Substitutions in a minibinder against a bacterial EIIA 2 protein

A methionine, flanked by leucine and arginine side chains, marks the binding site on the target, the EIIA 2 component of a bacterial phosphoenolpyruvate-dependent sugar phosphotransferase system. The binder is a helical protein of 94 residues. All structures and binding outcomes described here are computational predictions, not measurements.

Target sequence: MDANVFSKANILFDHDSQTQEEAFHAIAEHVNKLGYADSVDSFFTGLMNREKETTTGFKNGIAIPHSNDASVKRPGLFVIKFDHQIEWNALDKKPVQVAIALSIPQEGSKEHLRLLSKIARKLMDEDFTKIILENDDPDILAQAINEI

Starting binder sequence: SLEEIKEKLKELRESIEDFIKYLKEEGVSEEDIEFFRSIMKDLTDILERKIKKVEESGDVTEELIINLMMILLLIRNLFKDFKKYFYKLIKRNQ

Folding the sequences together gives this model.
């Protein structure tokens, strides 16, 4: 995977968030701190607005929050491991423990759609999702993400 | 139920084909259409194979049905992202 899209610095270990809103805010702060988006509030609002369309809670504790908010400067993939189980209104009714978050520039490109497609394919792979769910070692997590 | 998921997959495939027709009418390049078509075909084929595996197992649990539904919704969300991309592409060329 392109190091500009994902690096080990894009992994966040979130100890405090207990709600989806707190999780989205923590994600937005991390995304902004790394320079992928110009505005915490704008990216946070983008995550909230996307979530209103349909839940981003996939299955077995994984969510894929994403936003193509206007503040996004470049595409990014982020892994957030939560200490708390977070309610996400997922269809399998399970709380979320891991988010795979995406920043998506509004001037979309085929490269961004190809990345989303690769992620979607990997989320159908139970070996991949098991690695992401069961490991807290950032080197193991980064290796799994780089194989997308 | 498993039959509901099969019907929803069929509806999804029909919607994808309808959108391809729309893209052709709007003058989108065959290369861009094939990029979209190949990805949607690959993902829906994976879901179809998983449905067949569940059906052949004879053990159709609620957990397995929810898993298949979640995969269906994942593909539908990606299709939505493709539609947003193409709508913007078409508008810029107007």
């Amino acid at each position: 995977m392109d190091a500009n899209v994902f690096s080990k610095a894009n992994i966040l270990f979130d100890h405090d968030s207990q709600t989806q809103e707190e999780a989205f805010h923590a994600i937005a702060e991390h995304v902004n701190k790394l320079g992928y988006a110009d505005s915490v509030d704008s990216f946070f609002t983008g995550l909230m607005n996307r979530e209103k369309e349909t839940t981003t809670g996939f299955k077995n504790g994984i969510a894929i929050p994403h936003s193509n908010d206007a503040s996004v400067k470049r595409p990014g993939l982020f892994v957030i491991k939560f200490d708390h189980q977070i309610e996400w209104n997922a269809l399998d009714k399970k709380p979320v423990q891991v988010a795979i978050a995406l920043s998506i520039p509004q001037e979309g490109s085929k490269e961004h759609l190809r990345l989303l497609s690769k992620i979607a394919r990997k989320l159908m792979d139970e070996d991949f999702t098991k690695i992401i769910l069961e490991n807290d070692d950032p080197d193991i997590l980064a290796q799994a993400i780089n194989e997308i | 139920s498993l039959e509901e998921i099969k019907e929803k997959l069929k509806e999804l495939r029909e919607s994808i084909e309808d959108f391809i027709k729309y893209l052709k009418e709007e003058g989108v390049s065959e290369e861009d259409i094939e990029f979209f078509r190949s990805i949607m075909k690959d993902l829906t084929d994976i879901l179809e194979r998983k449905i067949k595996k569940v059906e052949e197992s004879g053990d159709v649990t609620e957990e397995l049905i929810i898993n298949l539904m979640m995969i269906l919704l994942l593909i539908r969300n990606l299709f939505k992202d493709f539609k947003k991309y193409f709508y913007k592409l078409i508008k810029r060329n107007q």

In the starting complex, binder helices 2 and 3 converge on that methionine, Met124, and run along the target from Ser109 to Leu123. Helix 3 also reaches target loops bearing Phe58, Lys59, Leu91 and Asp92. Each mutant is made from, and compared with, the current lead, which is initially the starting binder. Substituted positions always belong to the binder.

Mutant 1. The computed verdict on glutamate 31 to glycine with aspartate 32 to glutamate is essentially unchanged binding. In helix 2, Glu31 only grazes target Lys110, and glycine gives up that contact. Glu32 keeps the salt bridge that Asp32 makes to the same lysine and also lies against its side chain. The charge pairing survives, and the starting binder remains the lead.

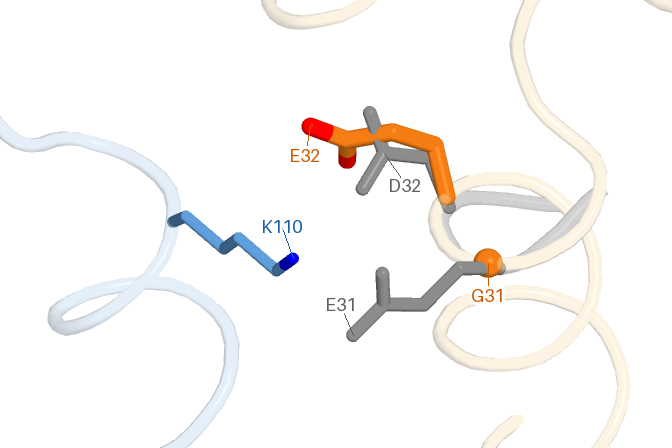
Glutamate 31 to glycine and aspartate 32 to glutamate beside target Lys110, with old side chains in gray, new ones in orange and target residues in blue. These views use one predicted model apiece and draw its polar contacts as dashes; the discussion ignores those that don't recur across predictions.

Mutant 2. With lysine 80 to glutamate and lysine 88 to phenylalanine included, the binder is expected to track the current lead closely. Position 80, in helix 3, makes no lasting contact with the target as either residue. Lys88 brushes target Asn68 and Gln106, whereas Phe88 finds no stable partner. Both sites seem too peripheral to matter much, and neither change is kept.

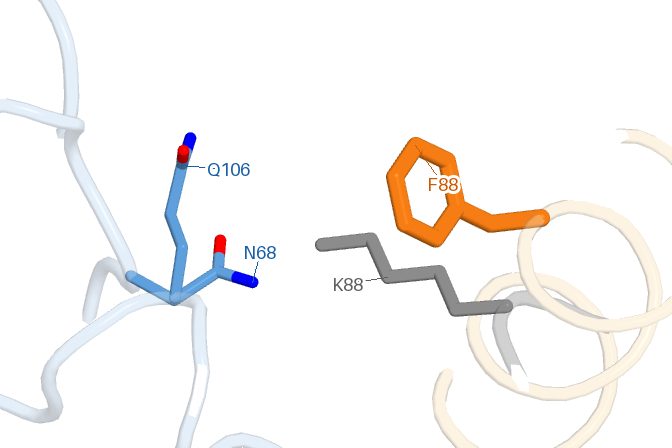
Lysine 88 to phenylalanine, shown with target Asn68 and Gln106.

Mutant 3. Consider methionine 70 to leucine with isoleucine 71 to tyrosine, a pair predicted to improve binding. In helix 3, Met70 rests against target Phe58, Lys59 and Leu91; Leu70 keeps the latter two and exchanges Phe58 for Asp92. Ile71 meets only Met124, whereas Tyr71 spans Phe58, Lys59 and Met124 and hydrogen-bonds to target Glu126. Binder Asn67 meanwhile ceases to lean on Lys59. The larger ring plausibly fills the space between the target's loop and helix, although neither substitution is tested alone. Both are carried forward in the new lead.

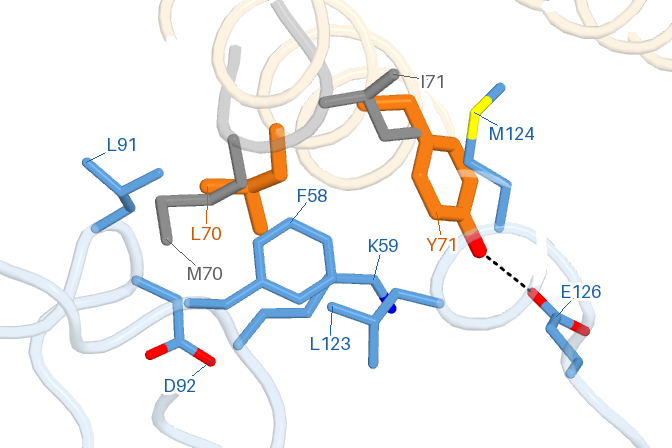
Methionine 70 to leucine and isoleucine 71 to tyrosine among target Phe58, Lys59, Leu91, Asp92, Leu123, Met124 and Glu126.

Mutant 4. The tyrosine 85 to lysine variant associates with the target less readily than the current lead in the model. Tyr85, in helix 3, covers target Ser109, Lys110 and Leu113. Lys85 still touches Leu113 and Ser109, and hydrogen-bonds to the serine, but loses Lys110. A flexible, positive side chain is probably a poor cover for a leucine that has a lysine nearby. Tyrosine is retained.

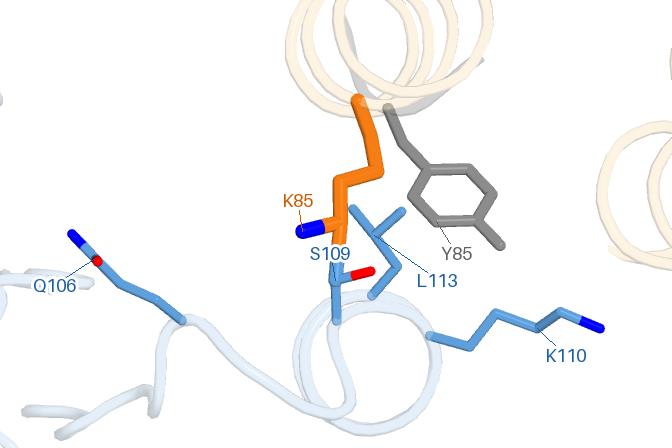
Tyrosine 85 to lysine, with target Gln106, Ser109, Lys110 and Leu113.

Mutant 5. According to the model, aspartate 42 to glutamate likely has little effect on binding. Either acid forms a salt bridge from helix 2 to target Arg121, whose long side chain can presumably adjust to the extra methylene. The lead keeps aspartate.

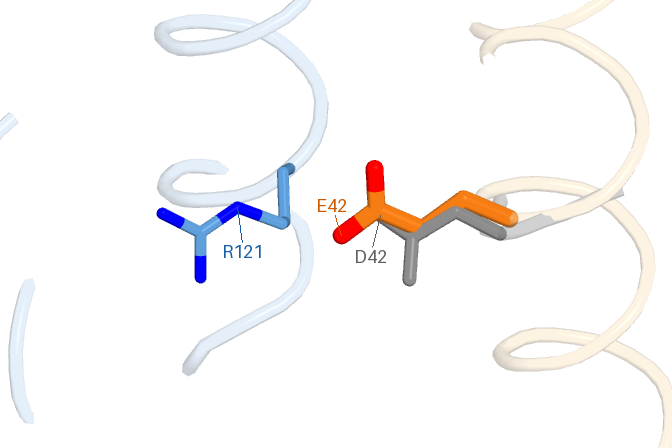
Aspartate 42 to glutamate next to target Arg121.

Mutant 6. The variant with isoleucine 5 to valine and tyrosine 85 to phenylalanine is predicted to bind about as well as the current lead. Position 5, in helix 1, does not engage the target. Phe85 reproduces the contacts of tyrosine with target Ser109, Lys110 and Leu113, which suggests that the hydroxyl adds little. Neither substitution is adopted.

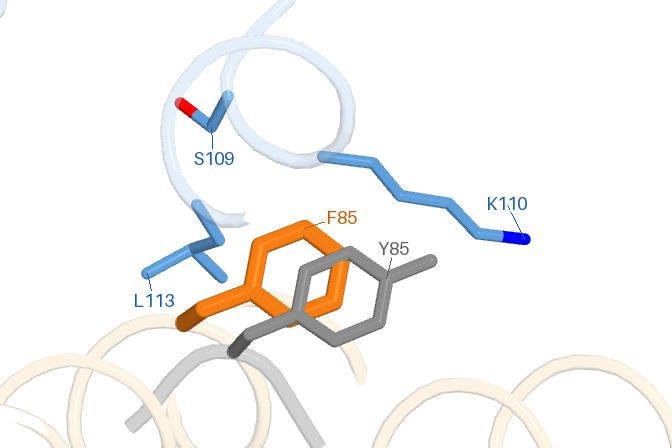
Tyrosine 85 to phenylalanine against target Ser109, Lys110 and Leu113.

Mutant 7. For leucine 43 to arginine with leucine 74 to proline, the predicted verdict is greatly reduced binding. In the lead, Leu43 of helix 2 lies against target Arg121 and Met124, and Leu74 of helix 3 sits among target Phe58, Ala120 and Leu123. The mutant cannot be placed reliably on the target, so its contacts are unknown. Arginine would bring positive charge toward Arg121, and proline would be expected to distort helix 3 where it meets a nonpolar patch. Either could be responsible, and both are discarded.

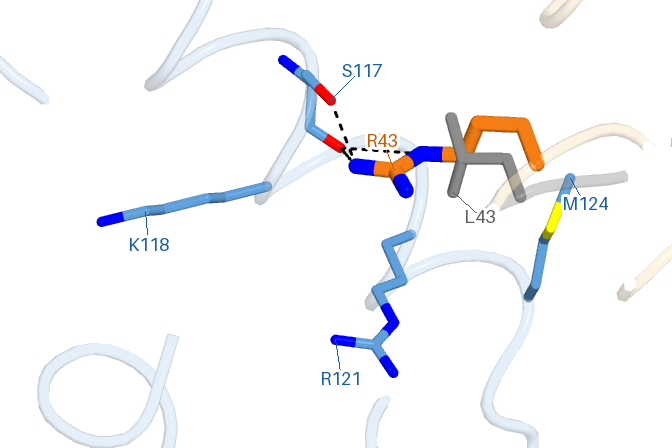
Leucine 43 to arginine, with target Ser117, Lys118, Arg121 and Met124.

Mutant 8. When aspartate 42 to phenylalanine and leucine 78 to isoleucine are present, the binder is predicted to fall far short of the current lead. Phe42 touches target Arg121 but cannot form the salt bridge. In helix 3, Leu78 contacts target Leu116 and Ser117, whereas Ile78 shifts to Leu116 and Ala120. Binder Ile39 also loses Ser117, and binder Leu74 loses Leu123. The missing charge pair and a poorer fit of the β-branched isoleucine are both plausible causes, which this mutant cannot separate. The lead stands.

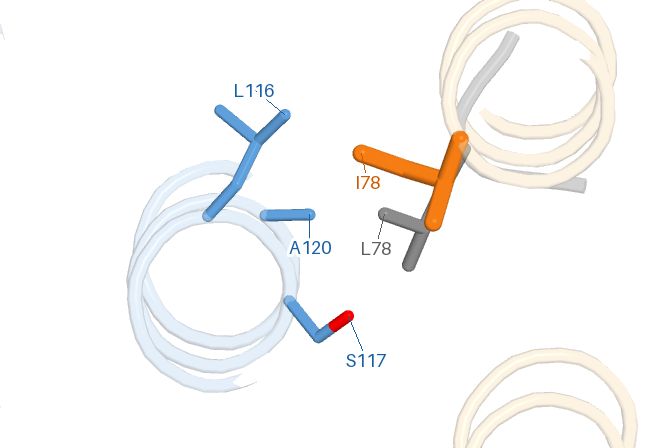
Leucine 78 to isoleucine beside target Leu116, Ser117 and Ala120.

Mutant 9. Consider aspartate 81 to glutamate, which the model expects to strengthen binding. Asp81, in helix 3, merely skims target Leu113 and Leu116. Glu81 forms a salt bridge with target Arg50, although it also approaches the negative charge of target Glu53. The added methylene apparently brings the carboxylate within reach of the arginine, a gain that seems to outweigh any repulsion. This mutant becomes the current lead.

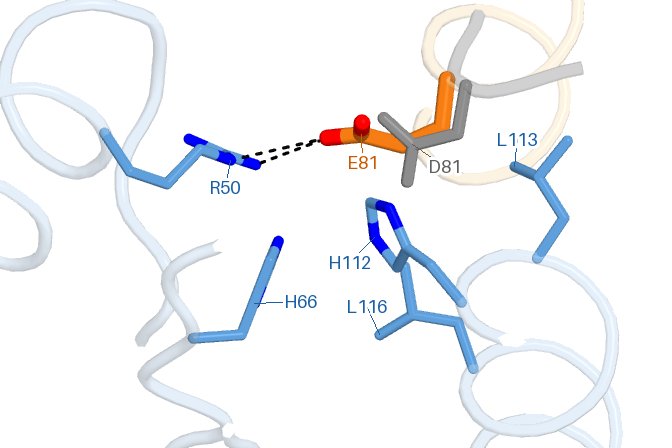
Aspartate 81 to glutamate amid target Arg50, His66, His112, Leu113 and Leu116.

Mutant 10. The variant carrying asparagine 67 to threonine and tyrosine 85 to phenylalanine is modelled to associate less readily than the current lead. Asn67, in helix 3, now only glances off target Lys59 and Glu126. Thr67 settles against Lys59, while binder Tyr71 loses its contact with that lysine. Phe85 adds target Lys110 to the Ser109 and Leu113 contacts that Tyr85 makes in this lead, and binder Leu43 regains a lapsed contact with Met124. Because Phe85 is tolerated in mutant 6, suspicion falls on threonine competing with Tyr71, but that substitution is not isolated. Neither is kept.

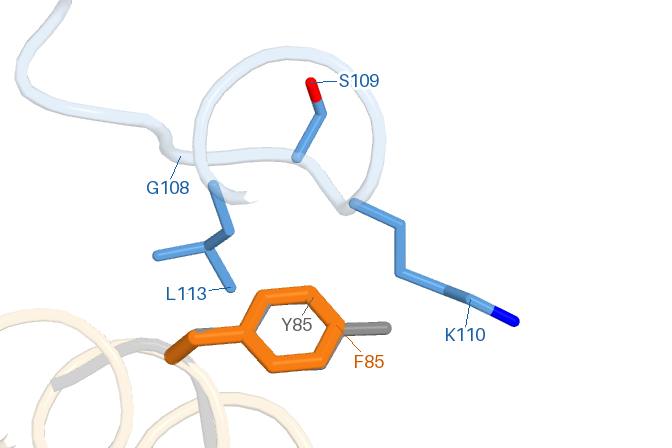
Tyrosine 85 to phenylalanine near target Gly108, Ser109, Lys110 and Leu113, with the old binder overlaid on the new pose.

Mutant 11. In the model, aspartate 32 to glutamine likely leaves binding much as it is. The neutral amide gives up the salt bridge to target Lys110 and hardly reaches the lysine. That pair therefore seems to contribute little, perhaps because it is exposed to water. Asp32 stays in the lead.

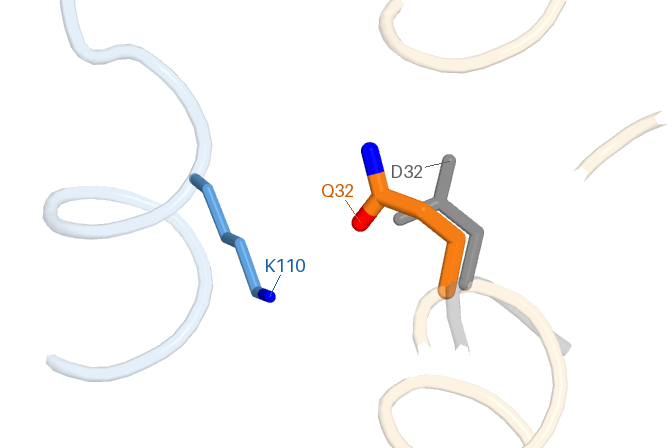
Aspartate 32 to glutamine near target Lys110.

Mutant 12. The variant with isoleucine 51 to valine and arginine 76 to lysine should, by prediction, roughly equal the current lead in binding. These positions lie in helices 2 and 3, respectively, and neither holds a contact with the target before or after. Both changes are conservative, and neither is carried forward.

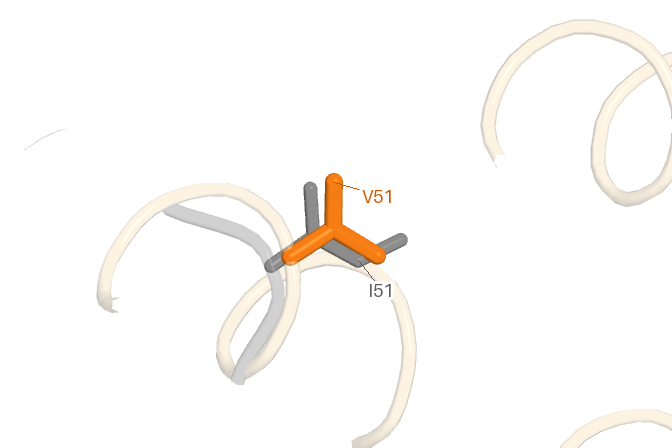
Isoleucine 51 to valine, with no target residue near enough to be drawn.

Mutant 13. The modelled verdict on leucine 43 to glutamine with isoleucine 46 to valine is reduced binding. In helix 2, Gln43 replaces the contact of leucine with target Arg121 by a hydrogen bond to the backbone of target Ser117. Val46 still meets Arg121 and Met124, as Ile46 does, but offers less nonpolar surface. Binder Arg49 also comes close to Arg121, pairing positive with positive. Thinner hydrophobic cover and this repulsion may together outweigh the new hydrogen bond, though blame cannot be assigned to either substitution. The lead is unchanged.

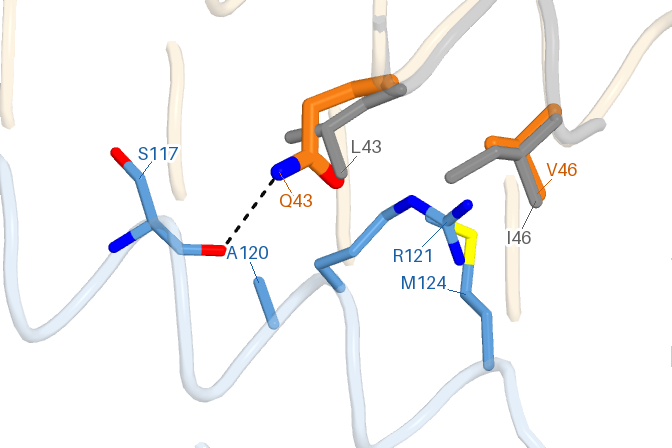
Leucine 43 to glutamine and isoleucine 46 to valine, with target Ser117, Ala120, Arg121 and Met124.

Mutant 14. With isoleucine 75 to leucine in place, the binder is expected to keep pace with the current lead. Both isomers reach target Met124 from helix 3, and binder Leu43 also touches the methionine in this mutant. Its flexible side chain seems to accept either shape. Isoleucine is retained.

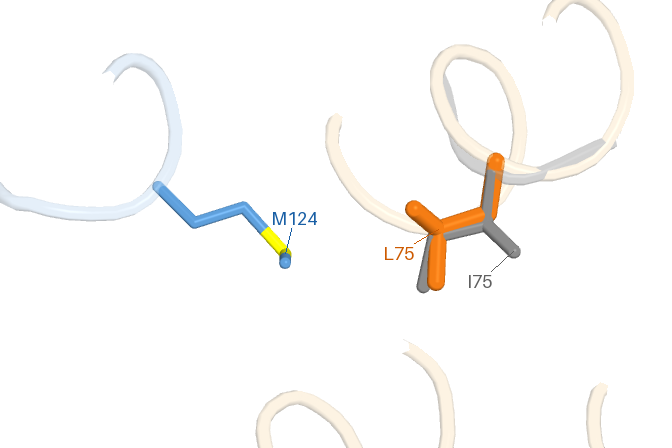
Isoleucine 75 to leucine against target Met124.

Mutant 15. Consider aspartate 32 to glutamate on its own, which tends to leave predicted binding alone. The salt bridge to target Lys110 persists, and binder Lys84 draws up against target Glu53 to no evident benefit. Along with mutants 1 and 11, this suggests that position 32 is permissive. The substitution is not adopted.

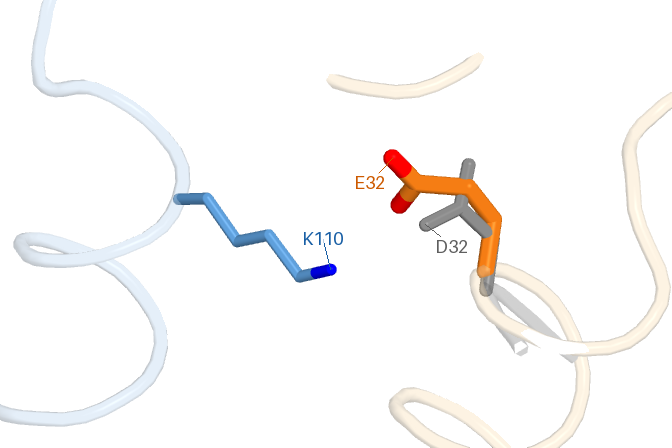
Aspartate 32 to glutamate alongside target Lys110.

Mutant 16. The tyrosine 85 to isoleucine variant is computed to associate about as readily as the current lead. Ile85 preserves the contacts with target Ser109 and Leu113, and binder Leu43 again meets Met124. An aromatic ring thus appears unnecessary. Since phenylalanine and isoleucine can be tolerated while lysine fares worse, the preference is probably for an uncharged, hydrophobic side chain. The lead keeps Tyr85.

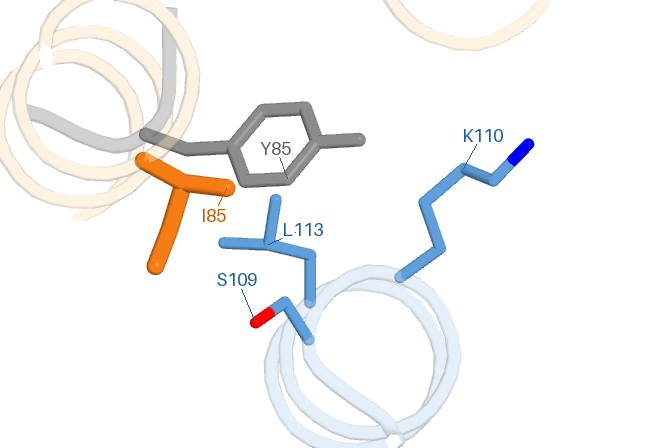
Tyrosine 85 to isoleucine, with target Ser109, Lys110 and Leu113.

Mutant 17. On the model's account, glutamate 4 to aspartate with isoleucine 75 to leucine likely makes little difference to binding. Position 4, in helix 1, stays clear of the target. Leu75 takes over the contact of isoleucine with target Met124 and is joined by binder Leu43, just as in mutant 14. Neither change is kept.

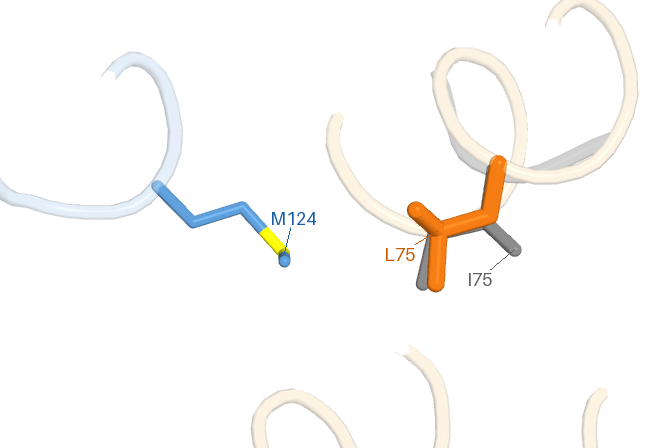
Isoleucine 75 to leucine next to target Met124.

Mutant 18. The variant with phenylalanine 35 to arginine and leucine 70 to phenylalanine is predicted to bind far less tightly than the current lead. Phe35, in helix 2, nestles among target Lys110, Leu113 and Arg114. Arg35 still touches Arg114 but abandons Leu113, and it puts a positive charge near both basic residues. Phe70 keeps the partners of Leu70, namely target Lys59, Leu91 and Asp92. The contacts implicate the arginine, although crowding by Phe70 cannot be excluded. Both are rejected.

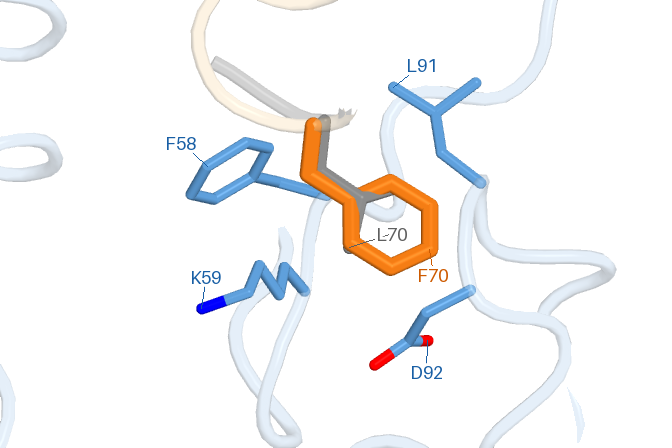
Leucine 70 to phenylalanine among target Phe58, Lys59, Leu91 and Asp92.

The best design overall is mutant 9, which combines methionine 70 to leucine, isoleucine 71 to tyrosine and aspartate 81 to glutamate. Its predicted binding is far better than that of the starting binder, and its interface is modelled with confidence.

Final binder sequence: SLEEIKEKLKELRESIEDFIKYLKEEGVSEEDIEFFRSIMKDLTDILERKIKKVEESGDVTEELIINLMLYLLLIRNLFKEFKKYFYKLIKRNQ

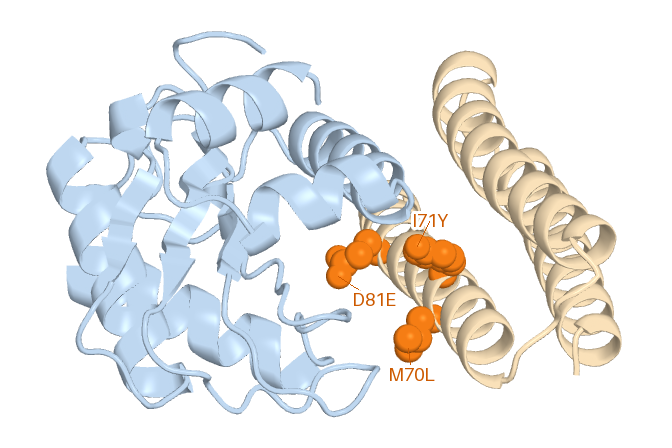
The whole final complex, with the target in pale blue, the binder in pale orange and side chains that differ from the start as orange spheres.

For this target, the predictions favor a hydrophobic interface edged with well-placed acids. Binder Ile46, Tyr71 and Ile75 surround target Met124, while binder Leu74 and Leu78 cover target Phe58, Leu116, Ala120 and Leu123. Tyrosine at 71, accompanied by leucine at 70, links the methionine to the neighboring loops; its hydrogen bond to Glu126 is absent from the final model and may be incidental. Target Leu113 is best met by hydrophobic side chains, with phenylalanine at 35 and tyrosine, phenylalanine or isoleucine at 85. Among the acids, position 81 favors glutamate, which is long enough to reach target Arg50, and position 42 pairs with target Arg121 as either aspartate or glutamate. The charge at 32 appears optional, and position 75 accepts leucine.

The predictions argue against positive charge facing target Lys110, Arg114 or Arg121, and against proline within helix 3. They also counsel caution over polar or smaller residues at 43 and 46, threonine at 67, phenylalanine at 42 and isoleucine at 78. Apart from lysine at 85, these warnings rest on paired substitutions, so the individual contributions remain inferences.